# Nanobody substitutions against the Clp protease proteolytic subunit

The target is the ATP-dependent Clp protease proteolytic subunit.

Target sequence: MSFVPMVIEQTNLGERSYDIYSRLLKDRIIMLNSEVTDESASTVIAQLLFLESQFPDKDINFYINSPGGSITAGMAIYDTMQYIKPDVSTICVGLAASMGSFLLSSGAKGKRFALPNSEILIHQPSVYGGFKGQATDIKIHTDWLLKTKDKLTKIYSNNTGQSIEKLESDMERDFFMSAEESKNYGLIDEILIR

Starting nanobody, numbered sequentially along the chain: QVKLEESGGGLVQAGGSLRLSCAASGSISLNSLMGWFRQAPGKEREFVADILLVTGGTYYADSVKGRFTIYRDNYKNTVYLQMNSLKPEDTAVYYCNARDISTREDYWGQGTQVTVSS

The predicted pose of the binder on its target:
């Protein structure tokens, strides 16, 4: 059983009660606080589309604390972020790794943020458990993975201004960055310090 | 519009404590940083502490870390600064600030005087 915390807001018309996620959504805030899965992506996408339908010209605030996960689920979120009319601002809190850092860097230019103690990680895509089947099947999946790697790398290059060659080298293995390193790398635009 | 009202300032001896309050009228977006700056006479205004309303995450200037604590109430309309182990160099006018992250709009209070005597 999971609890959704309730919060109370004082308004000019009296007291209002919300579950926490509904209260956040009222302020156009979407949280990704988990692995990127078909389920978490579906929820994020539904919220993006809903917020667009309410106010297509107001920014959406996408908070990310995620180790990453499914590439196809992450791409679905990415495509939706680029498709909808509102700018999607991204904010890293805690960790943005793998598809989490991909989504972080894909926020609207000038509106990609991190808290000062955030950690950001990029690396090439991988497949847990490997590929199985006859030689032809393995080749099909390997070709897909390599094509996907190229696509993600090109998007990272556009988001950061880094060359394809540098990204390929840096992403060969896990590449950890502080918030400051990530800003210098071009993954974010500003660290939220005062 | 949002209005910020500070209270709790005053005169205190070195080593003492004060608690500042910042009450916000109107609705502040949870996509905001809310916190405190201070300005001593003849000096530039400097950051003290803030809290990101959506996460509750806090951040402190090095000069106050370990002595000051920022927190909010359950309703998120009031932010407090508990100031312990006060030193004469903490003497300043303390200003409450709220900043919407997306729009970058800032709201400032009028300030409250804190004076720490030796």
């Amino acid at each position: 059983m999971s609890f959704v915390p309730m919060v109370i807001e004082q308004t000019n018309l009296g007291e209002r009660s919300y579950d926490i996620y509904s209260r956040l959504l009222k302020d156009r805030i979407i949280m990704l606080n988990s692995e990127v899965t078909d389920e978490s992506a579906s929820t994020v996408i539904a919220q993006l589309l809903f917020l667009e339908s309410q106010f297509p010209d107001k920014d959406i605030n996408f908070y990310i604390n995620s180790p990453g996960g499914s590439i196809t689920a992450g791409m679905a979120i990415y495509d939706t972020m680029q498709y909808i009319k509102p700018d999607v601002s991204t904010i890293c809190v805690g960790l943005a790794a793998s598809m989490g850092s991909f989504l972080l860097s894909s926020g609207a230019k000038g509106k990609r943020f991190a808290l000062p103690n955030s950690e950001i990680l990029i690396h090439q895509p991988s497949v847990y458990g490997g590929f199985k089947g006859q030689a032809t099947d393995i080749k099909i999946h390997t070709d897909w993975l390599l094509k996907t790697k190229d696509k993600l790398t090109k998007i990272y290059s556009n988001n950061t201004g880094q060359s394809i060659e540098k990204l390929e080298s840096d992403m060969e293995r896990d590449f950890f960055m502080s918030a400051e390193e990530s800003k210098n790398y071009g993954l974010i635009d500003e660290i939220l310090i005062r | 519009q949002v209005k910020l009202e500070e209270s709790g300032g005053g005169l205190v001896q070195a080593g003492g404590s004060l608690r500042l309050s910042c009450a916000a009228s109107g609705s502040i977006s949870l996509n905001s940083l809310m916190g405190w700056f201070r300005q001593a006479p003849g000096k530039e205004r400097e950051f003290v502490a803030d809290i990101l309303l959506v996460t509750g995450g806090t951040y402190y200037a090095d000069s106050v870390k370990g002595r000051f604590t920022i927190y909010r109430d359950n309703y998120k309309n009031t932010v407090y600064l508990q100031m312990n182990s006060l030193k004469p160099e903490d003497t300043a006018v303390y200003y409450c600030n709220a900043r919407d992250i997306s729009t970058r709009e800032d709201y400032w209070g009028q300030g409250t005087q804190v004076t720490v005597s030796s």

All structures and binding effects described here are computed rather than measured.

## Trial 1: Val54→Ala

For Val54→Ala, predicted binding to the target is higher, and the variant becomes the running best. In the binder's CDR2 loop, Val54 rests against target Leu24, Ile29 and Tyr63. Alanine keeps only Tyr63, but the neighbouring binder residue Thr55 now reaches that ring too. The smaller side chain may let the loop settle more comfortably, outweighing the lost contacts.

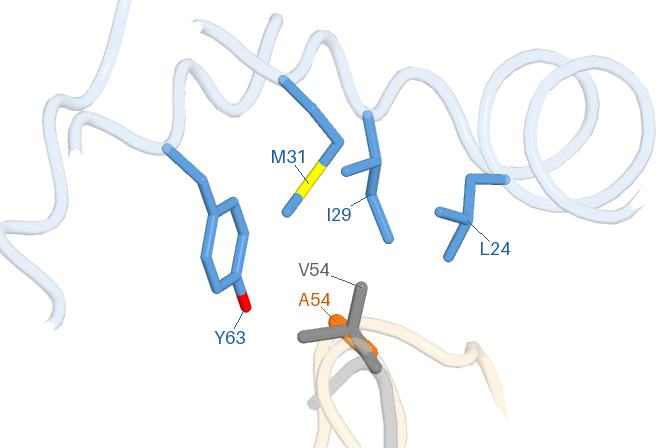
Val54→Ala, with the old side chain gray, the new one orange, and target Leu24, Ile29, Met31 and Tyr63 blue. Each close-up shows one of several predicted models, with close polar atoms joined by dashes; only those that persist from model to model count as bonds in the text.

## Trial 2: Thr55→Ala

Thr55→Ala is predicted to be affinity-neutral, so threonine stays. Either side chain at this CDR2 position lies against target Tyr63 and Val93, suggesting that threonine's hydroxyl adds little. Elsewhere, binder Arg99 loses its salt bridge to target Glu190 without an evident net cost.

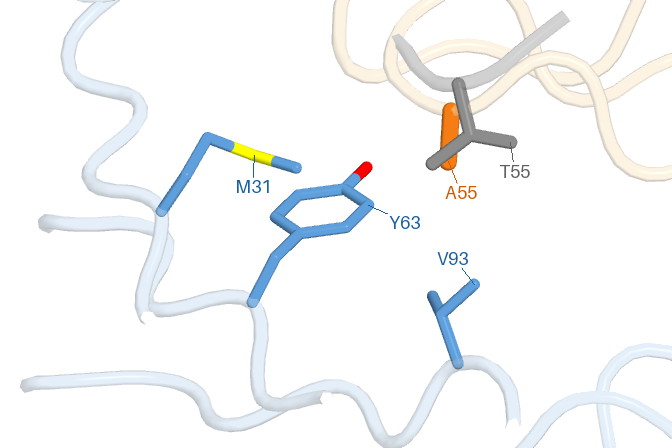
Thr55→Ala beside target Met31, Tyr63 and Val93.

## Trial 3: Arg104→Lys

Modelling suggests that, upon Arg104→Lys, the binder retains its affinity, and the running best stands. In CDR3, arginine hydrogen-bonds to the backbone of target Gly110, whereas lysine forms a salt bridge with target Glu190. The positive charge is preserved, and the polar interactions appear to be an even trade.

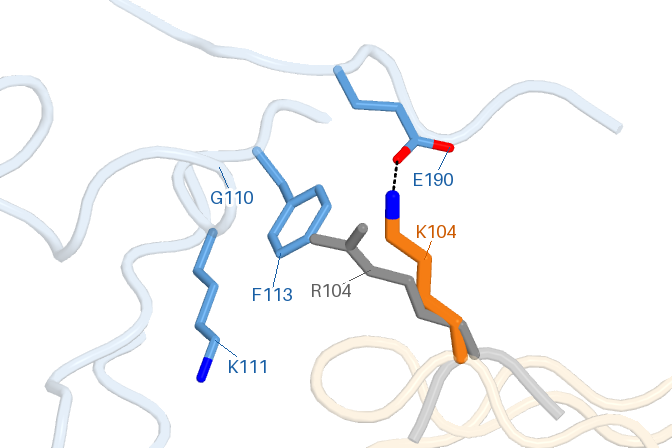
Arg104→Lys with target Gly110, Lys111, Phe113 and Glu190.

## Trial 4: Ala54→Phe

Swapped into the running best, Ala54→Phe severely impairs predicted binding and is dropped. Alanine sits against target Tyr63, but with phenylalanine the binder cannot be placed reliably, so there are no new contacts to read. Since alanine also outperforms valine, the likely explanation is too little room for an aromatic ring.

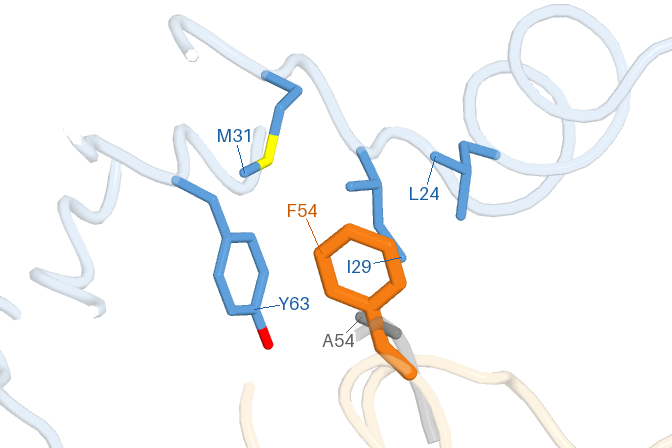
Ala54→Phe with target Leu24, Ile29, Met31 and Tyr63.

## Trial 5: Gly56→Asp

If Gly56→Asp is made, the binder is expected to bind about equally well, and glycine is kept. Neither residue at this CDR2 position makes a consistent contact with the target, which may be why an added side chain and negative charge matter so little.

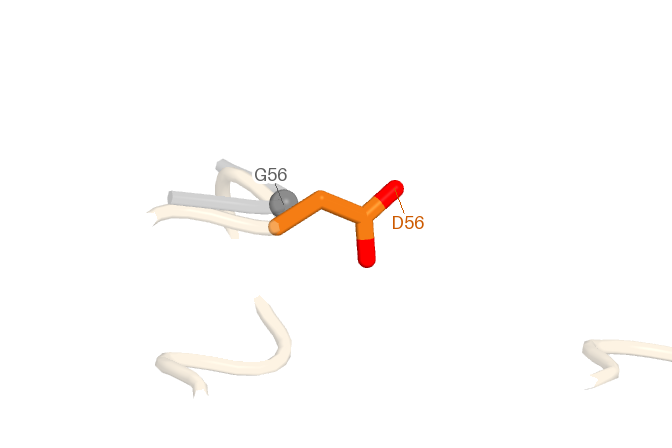
Gly56→Asp, with no target residue near enough to be drawn.

## Trial 6: Thr55→Val

The Thr55→Val variant shows essentially unchanged predicted binding and is not carried forward. Valine resembles threonine in shape, with a methyl replacing the hydroxyl. It keeps the contact with target Tyr63 and loses that with Val93, so greater hydrophobicity brings no apparent benefit.

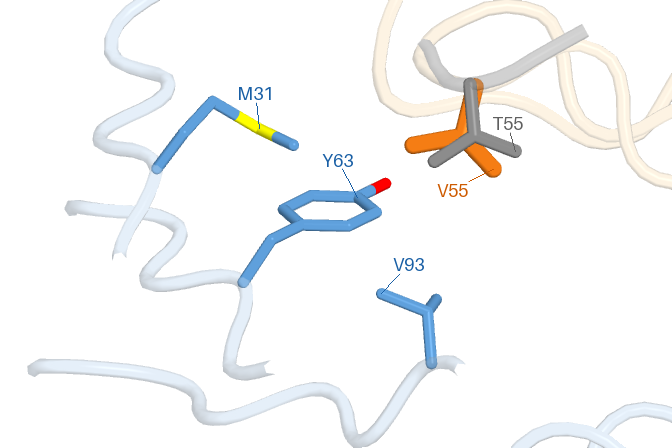
Thr55→Val beside target Met31, Tyr63 and Val93.

## Trial 7: Tyr59→Asn

For Tyr59→Asn, computed binding holds steady, and tyrosine remains. In the running best, this CDR2 ring leans on target Arg194, while asparagine only grazes target Pro116. The ring therefore seems dispensable, even though it lies at the interface.

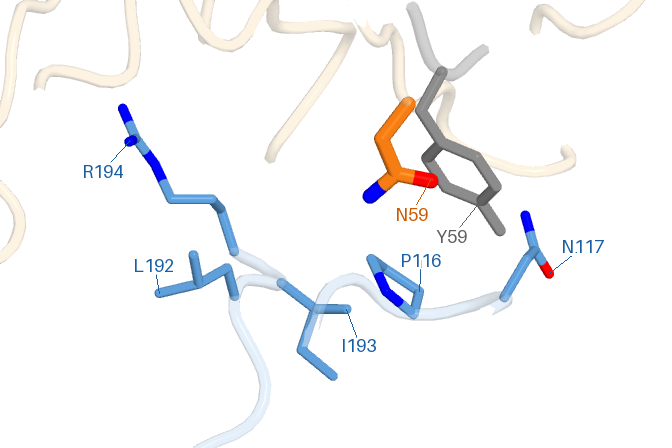
Tyr59→Asn with target Pro116, Asn117, Leu192, Ile193 and Arg194.

## Trial 8: Arg104→Ser

The prediction classes Arg104→Ser as affinity-neutral, leaving the running best as it is. Serine gives up both the positive charge and the hydrogen bond to the backbone of target Gly110, and merely brushes target Glu190. Together with the lysine result, this suggests that binder position 104 contributes little, perhaps because water competes well for its polar partners.

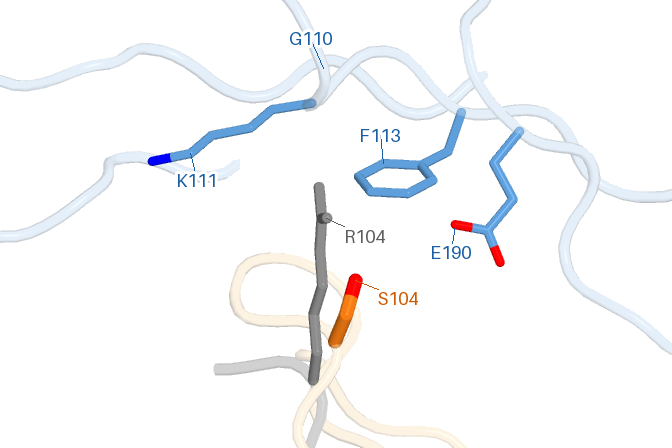
Arg104→Ser with target Gly110, Lys111, Phe113 and Glu190.

## Trial 9: Ser102→Leu and Arg104→Ser

Modelling suggests that, with Ser102→Leu and Arg104→Ser together, the binder loses affinity, so neither CDR3 substitution is kept. Ser102 lightly touches target Asp59 and Asn61; leucine instead presses against target Asp59 and Lys111. Position 104 loses its hydrogen bond to target Gly110 and finds no lasting partner. Elsewhere, binder Asn31 loses contact with target Ile29, and binder Arg99 loses its salt bridge to target Glu190.

Because Arg104→Ser alone is neutral, suspicion falls on leucine or on the combination. A hydrophobic side chain may suit these charged neighbours poorly, shielding them from water without offering hydrogen bonds.

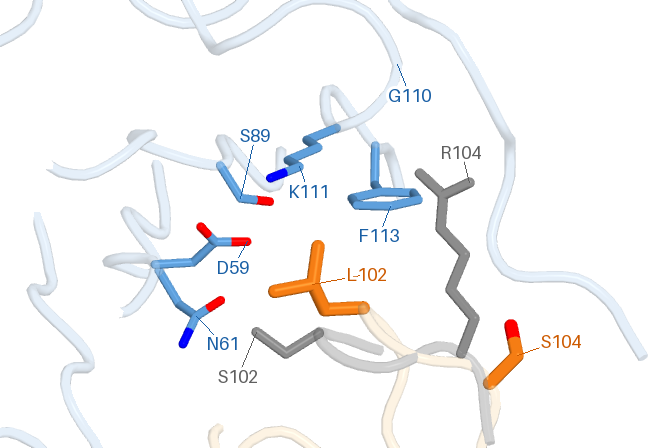
Ser102→Leu and Arg104→Ser with target Asp59, Asn61, Ser89, Gly110, Lys111 and Phe113.

## Trial 10: Arg99→Phe

Introduced into the running best, Arg99→Phe boosts predicted binding and is carried forward. This CDR3 position trades a salt bridge with target Glu190 for packing against target Arg194. That arginine also changes its salt-bridge partner, from binder Asp50 to binder Asp106. Aromatic rings pair well with arginine's flat, positively charged end, so the gain may come from the new packing, the rearranged salt bridge or both.

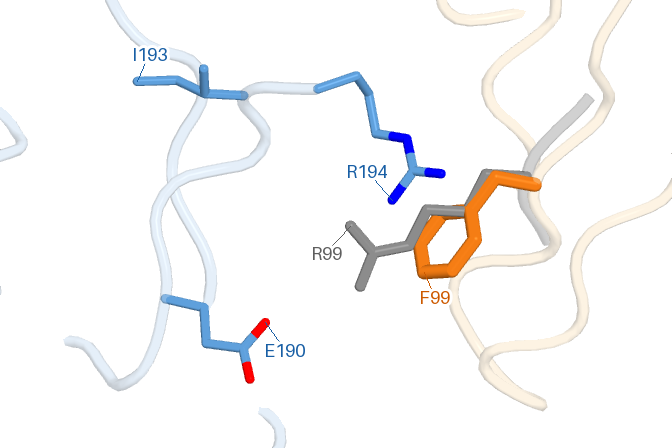
Arg99→Phe with target Glu190, Ile193 and Arg194.

## Trial 11: Thr55→Leu

If Thr55→Leu is made, the binder is predicted to bind far worse, so threonine stays. In the running best threonine touches target Tyr63, while leucine also reaches target Met31 and Val93. These apparently favourable contacts do not explain the loss. With alanine and valine tolerated earlier, one possibility is that the longer leucine fits only by straining the loop.

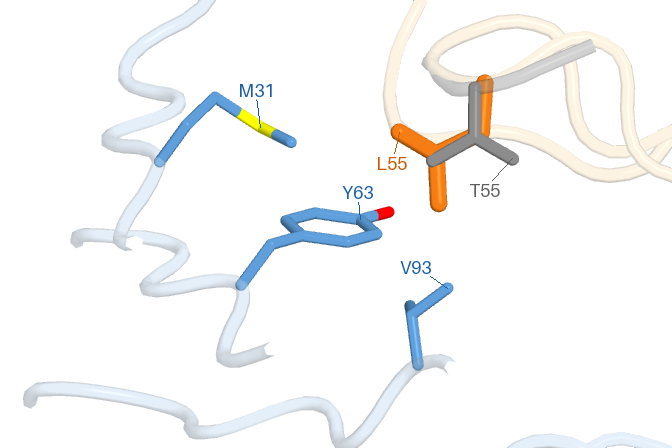
Thr55→Leu beside target Met31, Tyr63 and Val93.

## Trial 12: Asn31→Glu

The Asn31→Glu variant shows much poorer predicted binding and is discarded. In CDR1, Asn31 nestles against target Ile29, Asn61 and Tyr63, hydrogen-bonding to Asn61 and Tyr63. The glutamate variant yields no trustworthy binding arrangement. Its side chain cannot donate hydrogen bonds as an amide does, and burying its charge against these target strands could be costly.

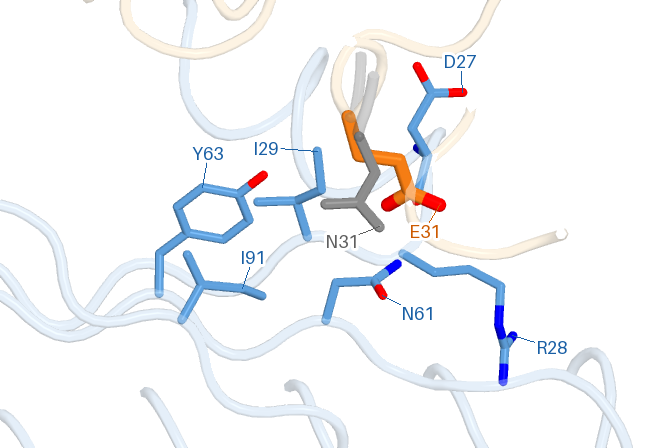
Asn31→Glu, laid onto the earlier design's pose, with target Asp27, Arg28, Ile29, Asn61, Tyr63 and Ile91.

## Trial 13: Ala54→Val

For Ala54→Val, predicted binding is lower, and alanine is retained. Valine keeps target Tyr63 and regains target Ile29, but binder Thr55 loses its contact with Tyr63. This mirrors the first trial, now with binder Phe99 present, and supports the inference that a small residue at 54 lets its neighbour approach the target.

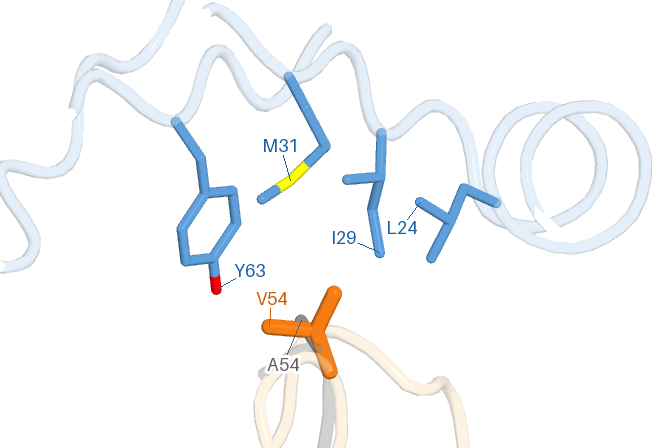
Ala54→Val with target Leu24, Ile29, Met31 and Tyr63.

## Trial 14: Asn31→His and Gly57→Ser

The pair Asn31→His and Gly57→Ser is predicted to be affinity-enhancing, and both enter the running best. Histidine preserves asparagine's packing and its hydrogen bonds to target Asn61 and Tyr63, and extends to target Ile91. In CDR2, where Gly57 has no regular partner, serine skims target Val93 and Leu115. Binder Thr55 also gains contact with Val93.

Histidine's ring plausibly fills more space while still satisfying polar partners. However, neither substitution is tested alone, so the credit cannot be assigned to either.

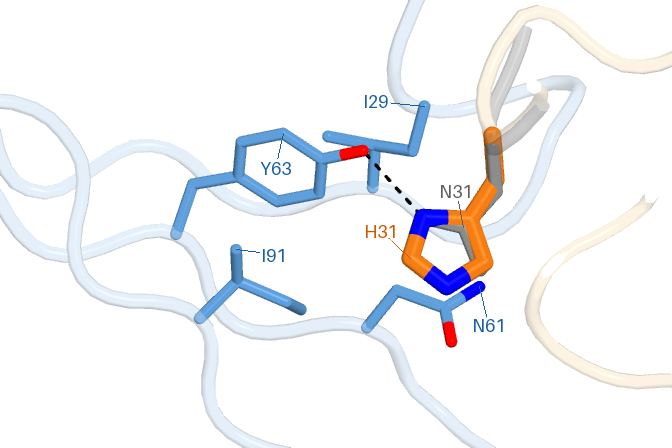
Asn31→His with target Ile29, Asn61, Tyr63 and Ile91.

## Trial 15: Leu30→Asn and His31→Gln

Modelling suggests that, upon Leu30→Asn and His31→Gln, the binder loses a great deal of affinity, and both are dropped. In CDR1, Leu30 lies along target helix residues Arg23, Leu24 and Asp27, with a backbone hydrogen bond to Asp27, while His31 engages the strands around target Tyr63. The variant has no dependable placement. Losing leucine's hydrophobic surface, histidine's ring or both could be responsible.

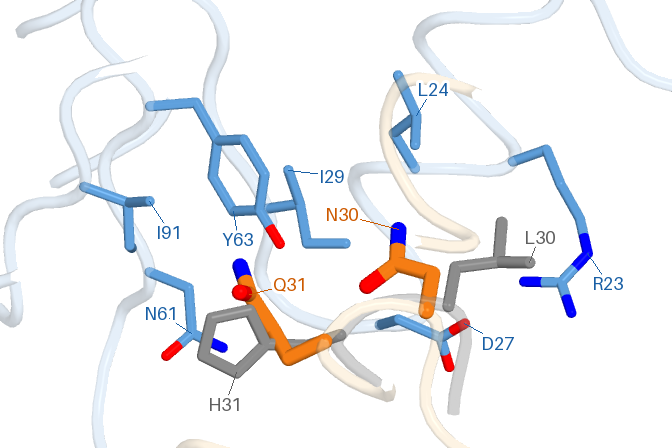
Leu30→Asn and His31→Gln, laid onto the earlier design's pose, with target Arg23, Leu24, Asp27, Ile29, Asn61, Tyr63 and Ile91.

## Trial 16: His31→Trp

Swapped into the running best, His31→Trp sharply impairs predicted binding, so histidine stays. Histidine fits among target Ile29, Asn61, Tyr63 and Ile91, whereas tryptophan leaves the complex too uncertain to interpret. Its larger ring system probably cannot occupy that space while preserving the hydrogen bonds.

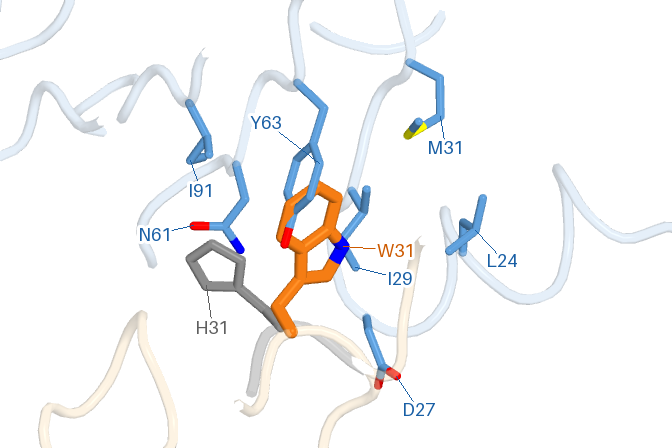
His31→Trp, laid onto the earlier design's pose, with target residues including Ile29, Asn61, Tyr63 and Ile91.

## Trial 17: Ser29→Thr

If Ser29→Thr is made, the binder is expected to bind about as well as before, and serine is kept. The added methyl in CDR1 turns a glancing contact with target Asp27 into a fuller one, but packing against a charged residue apparently earns little here.

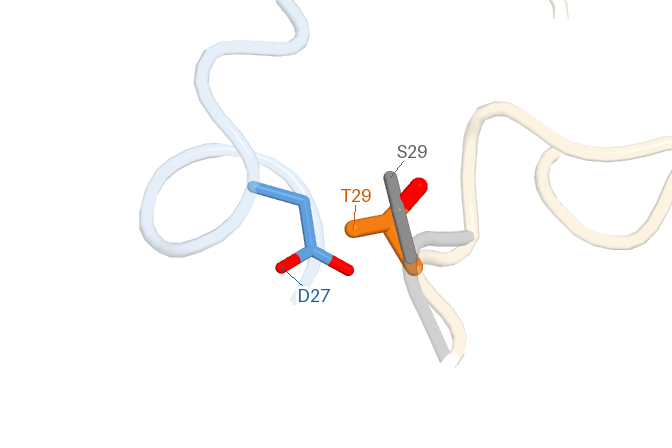
Ser29→Thr beside target Asp27.

## The final design

The overall best design comes from trial 14 and carries Asn31→His, Val54→Ala, Gly57→Ser and Arg99→Phe. It is predicted to bind far better than the starting nanobody, and its interface is modelled with confidence.

Final sequence: QVKLEESGGGLVQAGGSLRLSCAASGSISLHSLMGWFRQAPGKEREFVADILLATGSTYYADSVKGRFTIYRDNYKNTVYLQMNSLKPEDTAVYYCNAFDISTREDYWGQGTQVTVSS

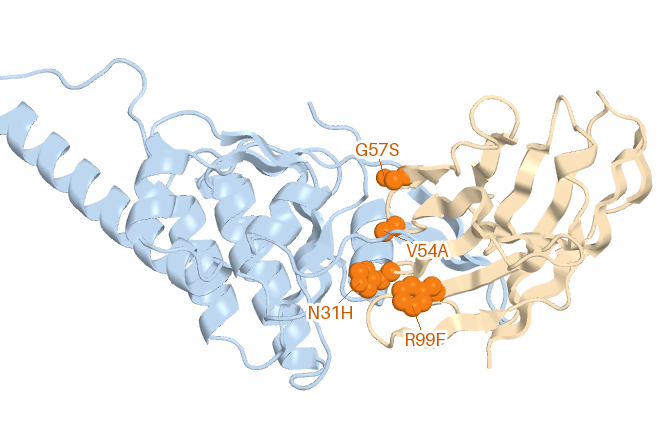
The final complex, with the target pale blue, the binder pale orange and side chains that differ from the start as orange spheres.

## What this target wants from a binder

In CDR1, the predictions favour a medium-sized hydrogen-bonding residue at position 31, facing target Asn61 and Tyr63. Asparagine serves, and histidine does better when accompanied by binder Ser57. Hydrophobic Leu30 covers the adjacent target helix, although its contribution is never isolated. In CDR2, they favour compact side chains beside target Tyr63: alanine at 54, and threonine, alanine or valine at 55.

Around target Arg194, the favoured arrangement combines aromatic packing with polar partners. Binder Phe99 joins Leu33 and framework residues Phe37 and Phe47, while binder Asn97 supplies a hydrogen bond and Asp106 a salt bridge. Binder Leu52 against target Tyr63 and Leu115, and binder Ile101 against target Phe113 and Leu192, add hydrophobic contacts whose importance is untested.

Binder positions 29, 56, 59 and 104 tolerate the single substitutions tried. The predictions argue against valine or phenylalanine at 54, leucine at 55, glutamate or tryptophan at 31, Asn30 paired with Gln31, and Leu102 paired with Ser104. Near target Tyr63 especially, they favour a well-fitting side chain over one that simply touches more of the target.